# Nanobody substitutions against a D-alanyl carrier protein

Target, the D-alanyl carrier protein of Dellaglioa algida: MNTKDKVLEILENTTDSAEVRNNLDINIFDEGLLDSMGSIQLILELQNELGIDIPISEFERSEWATPNLIIAKVESMI

Starting nanobody: QVQLQESGGGLVQPGGSLRLSCAASGSSFRIYAMGWYRQAPGKQREQVATIISGGIAFYADSVKGRFTISRDNAKNTVYLQMNSLKPEDTAVYYCNAIYPADPDRLDESWGQGTQVTVSS

Structure prediction before any mutation:
């Protein structure tokens, strides 16, 4: 399973929503699919499953707001 | 800003146990998560265990069943009980806390680290 598919699987599980697969530009914060606690869970699961270090201090909602943005961010860290 | 103080590191034989503690202070912010990372010489820092407000805990696969994270909410203190220690657990262990910085950002603080050495 490639990185994009793993990110989307984690996003679907963390948001409990298939919409993150149907619309890769959906804003997950504006749509109420994820909050601050969910963001921490998302980051931890990404770190565990992908073996990467994601500094929380570099987290901003606007840069992590869509599946496409998250995929690009994660791919830059591998 | 949250200040973190680790304790409990040391030298232990394989199969032994240690309990790490990390106390958070100096914050009016609610701390959303606290946890432990470790870094061995020449390796990337890796997540070991994190506990989120509400009690959900995350563990690296390499420590599942051997390590247990817990939190004392009244003291803003997190503990890592490390059992069945192996030489590969040797590392500097860093405490981490995650909390709000402003409406759109999270911030984190790190302790200075405590050395855990597992060797005969």
């Amino acid at each position: 399973m490639n990185t994009k598919d793993k990110v989307l699987e984690i996003l679907e599980n963390t948001t409990d929503s298939a919409e993150v697969r149907n619309n890769l530009d959906i804003n997950i914060f504006d749509e109420g699919l994820l909050d601050s606690m969910g963001s921490i869970q998302l980051i931890l699961e990404l770190q565990n499953e992908l073996g990467i270090d994601i500094p929380i201090s570099e987290f901003e909602r606007s840069e992590w707001a869509t599946p496409n943005l998250i995929i690009a961010k994660v791919e830059s860290m591998i | 800003q949250v200040q973190l103080q680790e304790s409990g590191g040391g030298l232990v034989q394989p199969g032994g146990s240690l309990r790490l503690s990390c106390a958070a202070s100096g914050s009016s912010f609610r701390i959303y998560a606290m946890g432990w990372y470790r870094q061995a010489p020449g390796k990337q820092r890796e997540q070991v265990a994190t506990i989120i407000s509400g009690g959900i805990a995350f563990y690296a696969d390499s420590v599942k069943g051997r390590f247990t994270i817990s939190r004392d909410n009244a003291k803003n203190t997190v503990y890592l009980q490390m059992n069945s220690l192996k030489p590969e657990d040797t590392a500097v262990y860093y405490c981490n806390a995650i909390y709000p910085a402003d409406p759109d950002r999270l911030d984190e603080s790190w302790g200075q680290g405590t050395q855990v050495t597992v060797s005969s």

The site combines a helical face of the target (S36, M37, I40, Q41, L44, E45, Q47), met largely by the binder's CDR1 and CDR2, with the stretch from I56 to R61, met by CDR3. All structures and outcomes here are computed, and none has been tested experimentally.

Each round makes substitutions in the best binder so far, the template. Numbering is sequential along each chain, not by an antibody scheme.

## Round 1: L106Y and E108Y

For this variant, predicted affinity falls. In the template's CDR3, L106 rests on target I40 and F59, while E108 touches target I56 and hydrogen-bonds to the S57 backbone. The tyrosines may crowd this patch, but no reliable pose emerges to show it.

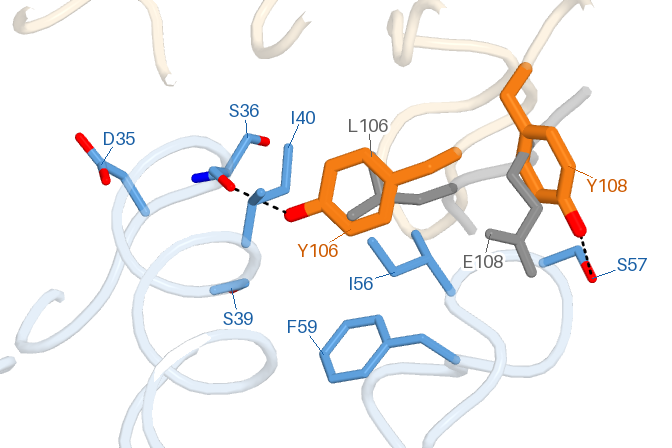
L106Y and E108Y near target I40, I56, S57 and F59, with old side chains gray, new ones orange and target residues blue. Each close-up shows one of several predicted models, with close polar atoms joined by dashes; the text follows the consensus of the predictions, so the two can differ.

## Round 2: Y32F and I52V

With these substitutions, the target is expected to be held more weakly. Y32 in CDR1 covers target S36, M37 and I40, and I52 in CDR2 meets target I40, Q41 and L44. One loses a hydroxyl and the other a methyl group, and the binder can no longer be placed with confidence.

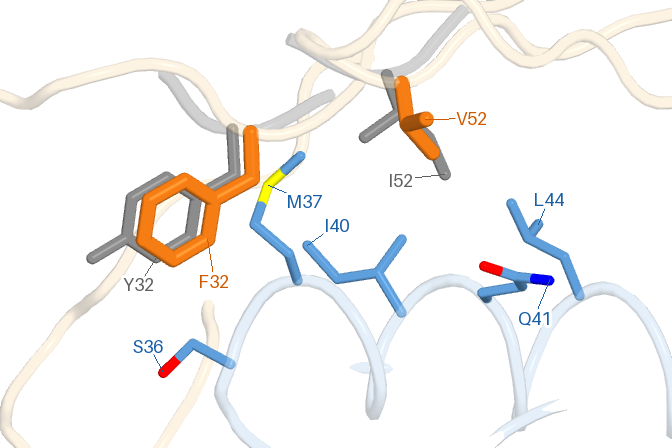
Y32F and I52V beside target M37, I40 and L44.

## Round 3: Y59F and D104N

The predicted effect on binding is favorable. Binder position 59, in CDR2, only grazes target N48 either way. In CDR3, the neutral N104 keeps aspartate's backbone-to-backbone hydrogen bond with target R61 and also lies against that residue. The closer fit may help, though neither substitution is tested alone. This becomes the template.

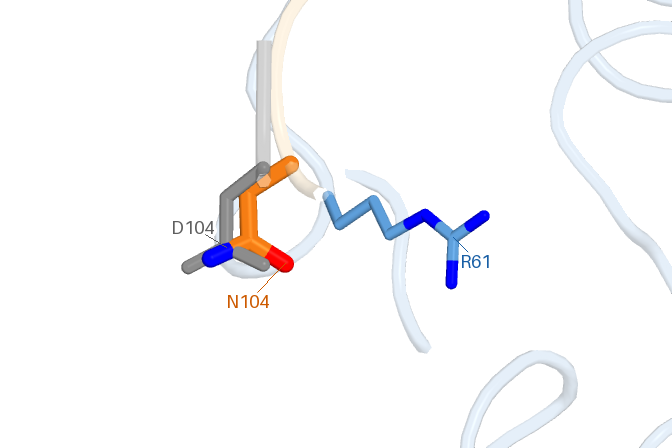
D104N beside target R61.

## Round 4: N104Y and L106M

After these substitutions, the modelled binder holds on more loosely than the template. Y104 scarcely reaches target R61, and the backbone bonds to R61 from binder positions 103 and 104 disappear. M106 keeps target I40 and F59 but loses I56, which leucine touches in this template. Both suggest a less well seated CDR3.

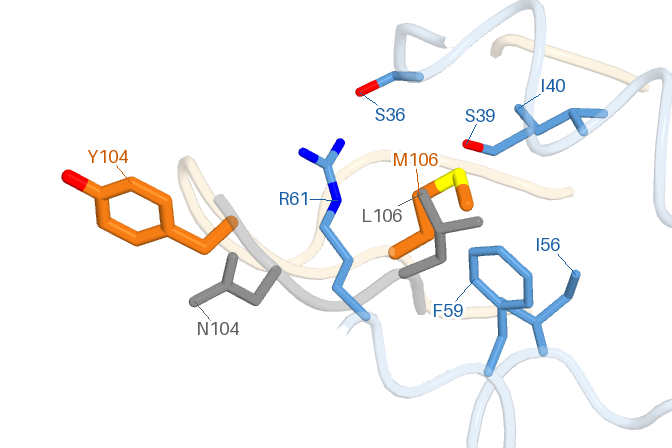
N104Y and L106M near target I40, I56, F59 and R61.

## Round 5: A33M and E108W

Following this pair, the target is predicted to be bound far worse. A33 in CDR1 just brushes target I40, and E108 lies on target I56. Both replacements are much larger and may not fit, but the pose is too uncertain to tell.

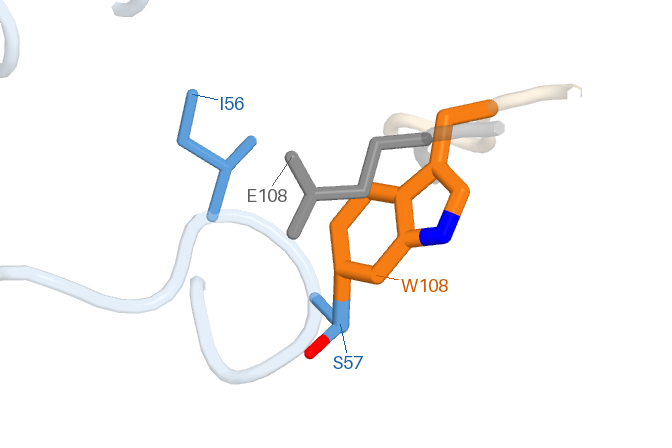
E108W near target I56 and S57.

## Round 6: Y32F and F59Y

The model says this pair weakens the interface. F32 covers target S36, M37 and I40 as tyrosine does, and the restored Y59 still grazes target N48. The contacts do not explain the loss.

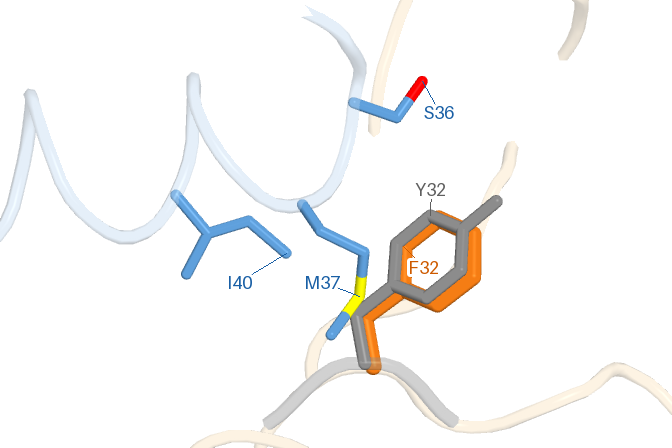
Y32F beside target S36, M37 and I40.

## Round 7: I98L and N104R

Predicted affinity falls sharply. I98 in CDR3 sits against target I40 and I56, and leucine shifts its branch point. Arginine at 104 would bring a positive charge toward target R61. Either could be harmful, and there is no dependable pose to inspect.

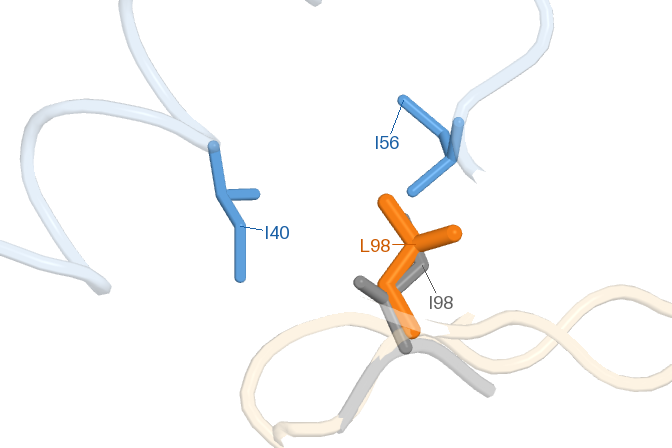
I98L near target I40 and I56.

## Round 8: N104H and R105L

Should these be adopted, a weaker hold is predicted. H104 loses the backbone bond to target R61, and L105 gives up arginine's contact with target E60. Removing a positive charge beside that glutamate plausibly hurts. Binder L106 also slips off target I56.

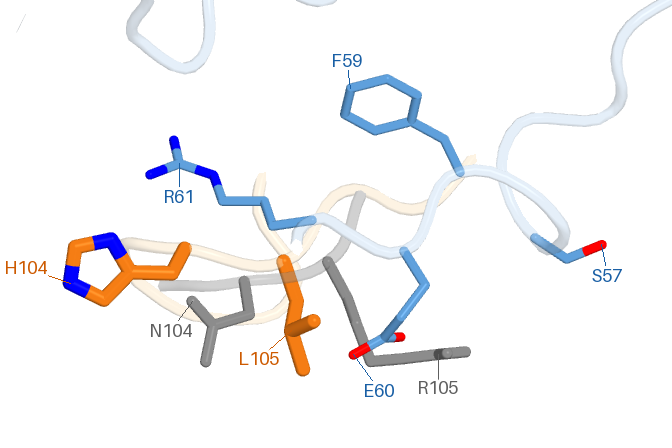
N104H and R105L near target E60 and R61.

## Round 9: I98W and R105Q

The computed effect is strongly unfavorable, and no trustworthy pose results. Tryptophan is probably too bulky for the space I98 fills against target I40 and I56, while glutamine removes the charge facing target E60.

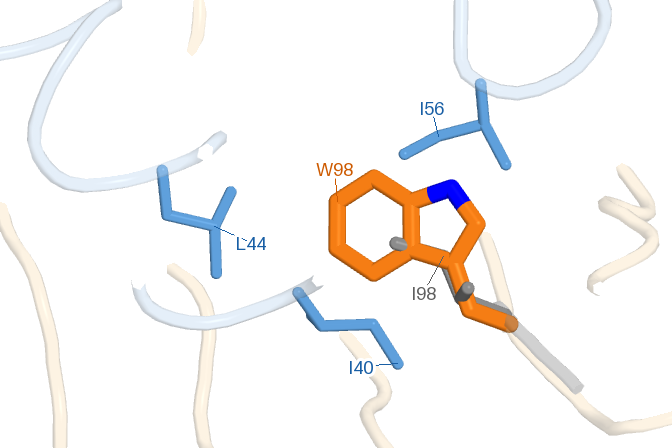
I98W near target I40, L44 and I56, with the variant laid onto the earlier design's pose.

## Round 10: L106F and E108A

After this pair, the binder is expected to hold on about as tightly as the template. F106 keeps leucine's contacts with target I40, I56 and F59 and extends to S36 and S39, while A108 loses touch with target I56. Gain and loss may cancel. The template stays.

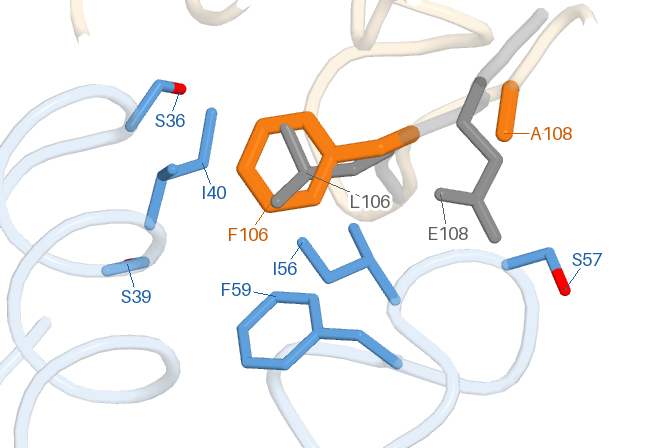
L106F and E108A near target S36, S39, I40, I56 and F59.

## Round 11: Y32R and F58M

Predicted binding is far worse than the template's, with no settled placement. Arginine puts a charge where Y32 covers the nonpolar target M37 and I40, a likely mismatch. Methionine replaces the CDR2 ring lying on target L44 and E45, and its share of the loss is unknown.

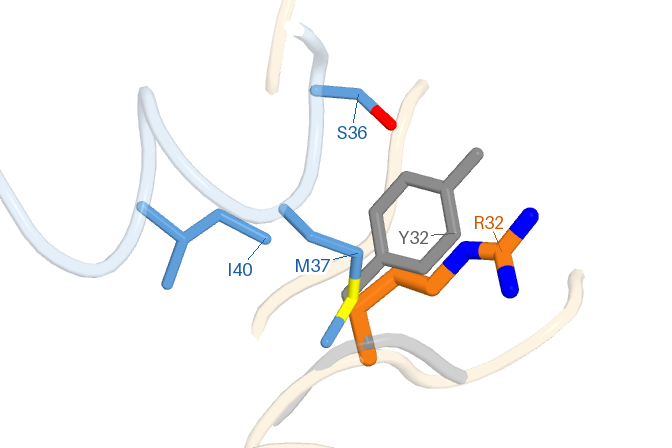
Y32R near target S36, M37 and I40.

## Round 12: N104F and R105N

In the model, these substitutions weaken the interface. Neither new residue keeps a steady contact, so the hold on target E60 and R61 goes, and binder L106 leaves target I56 and F59. This part of CDR3 appears to peel away.

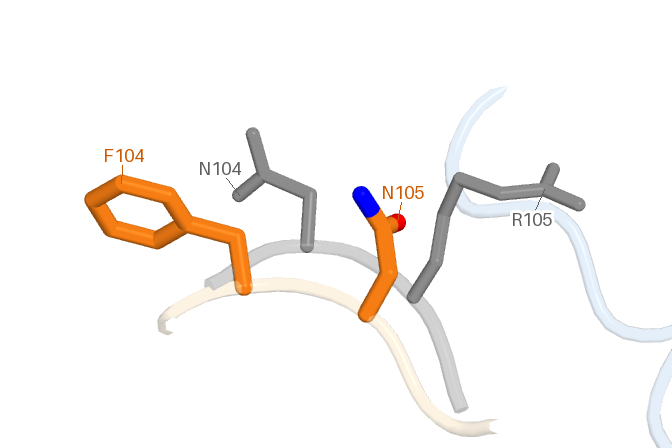
N104F and R105N, with the old binder laid onto the new pose and no target residue close enough to draw.

## Round 13: P100M and E108D

For this variant, computed affinity drops. P100 in CDR3 has no lasting contact, M100 barely reaches target S36, and D108 stays on target I56. Yet binder P103 and N104 lose their backbone bonds to target R61. Proline may support the loop's shape from a distance.

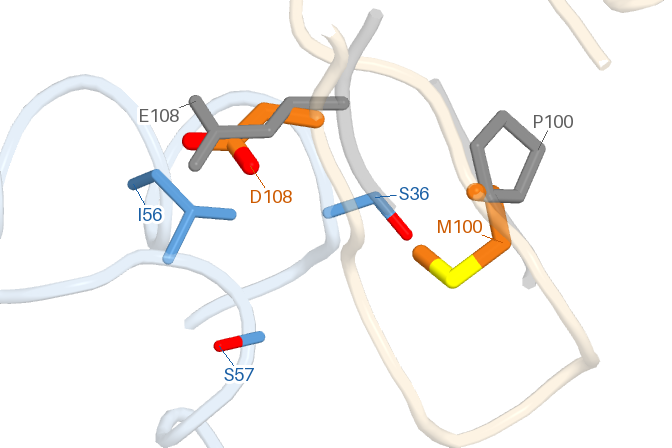
P100M and E108D near target S36, I56 and S57.

## Round 14: D107T and E108W

With these, the target is predicted to be held more weakly. T107 skims target S57 and E58, where aspartate skims I56. W108 spreads over target I43, I56, S57 and F59 and forms a backbone bond with S57. However, binder I98 leaves target I56 and N104 no longer lies against target R61, so the tryptophan may gain surface at its neighbors' expense.

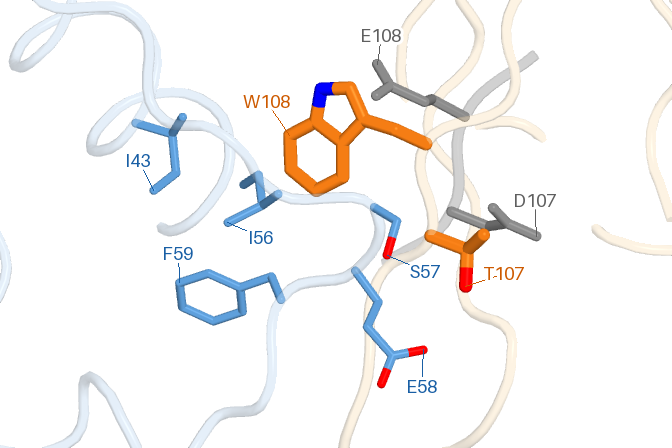
D107T and E108W near target I43, I56, S57, E58 and F59.

## Round 15: F58I and I98V

The predicted effect is strongly favorable. I58 keeps phenylalanine's contacts with target L44 and E45 and adds Q41, while V98 retains target I40 and I56. Binder A33 now meets target I40, framework Q47 meets target L44, and Y37 hydrogen-bonds to target Q47.

Smaller branched side chains may let the helix sit closer. Those extra contacts also appear in round 14, though, so they cannot be the whole explanation, and neither substitution is isolated. The pair is carried forward.

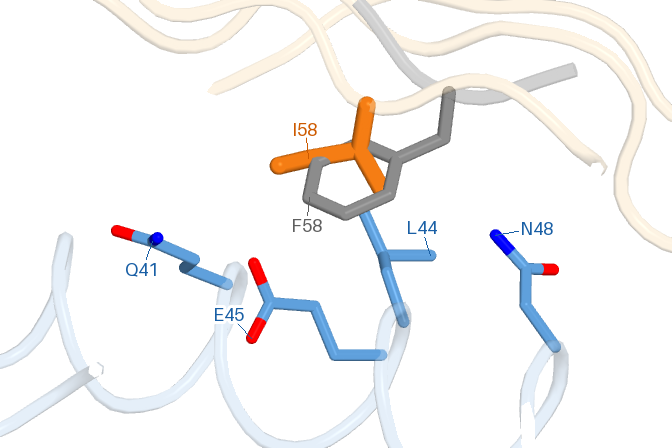
F58I beside target Q41, L44, E45 and N48.

## Round 16: S53R and E108D

After these substitutions, the modelled binder holds on more tightly than the template. R53 in CDR2 touches target M37, as serine does. D108 stays on target I56 but drops the hydrogen bonds that E108 makes to target I56 and S57 in this template, and binder L106 leaves target I40. The contacts do not account for the gain. Both substitutions are kept.

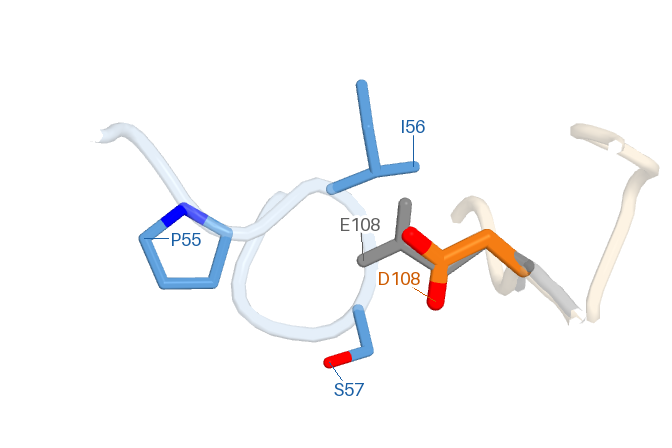
E108D near target P55, I56 and S57.

## The resulting design

The best design combines S53R, F58I, Y59F, I98V, D104N and E108D. It has a confidently modelled interface and is predicted to bind far better than the start.

Final nanobody: QVQLQESGGGLVQPGGSLRLSCAASGSSFRIYAMGWYRQAPGKQREQVATIIRGGIAIFADSVKGRFTISRDNAKNTVYLQMNSLKPEDTAVYYCNAVYPADPNRLDDSWGQGTQVTVSS

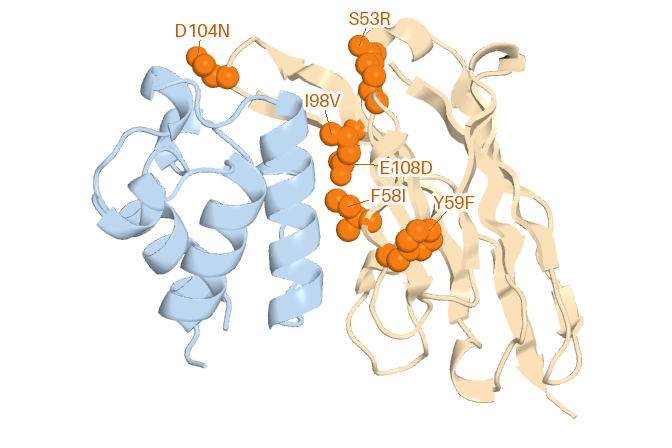
The whole final complex, with the target pale blue, the binder pale orange and side chains that differ from the start as orange spheres.

## What this target wants

The predictions favor compact nonpolar side chains against target M37, I40, L44 and I56. Binder A33, I52, I58 and V98 supply these, alongside the ring of Y32 and the small polar T50. Leucine suits binder position 106, against target I56 and F59, and phenylalanine appears tolerable there when paired with A108.

At the polar edge, they favor binder N104, with its backbone bonded to target R61, and a positive R105 beside target E60. The framework contributes too: Y37 hydrogen-bonds to target Q47, and R45 forms a salt bridge with target D53. Binder D61 sits near the like-charged target E49, an untested possible weakness.

Variants with rings or arginine at binder position 104, rings at 108, or anything larger than isoleucine at 98 are all predicted to bind worse, as are those replacing Y32, P100 or R105. These substitutions always come in pairs, so the cautions are inferences. Overall, the predictions favor a close fit with CDR3 seated on target R61 over added bulk.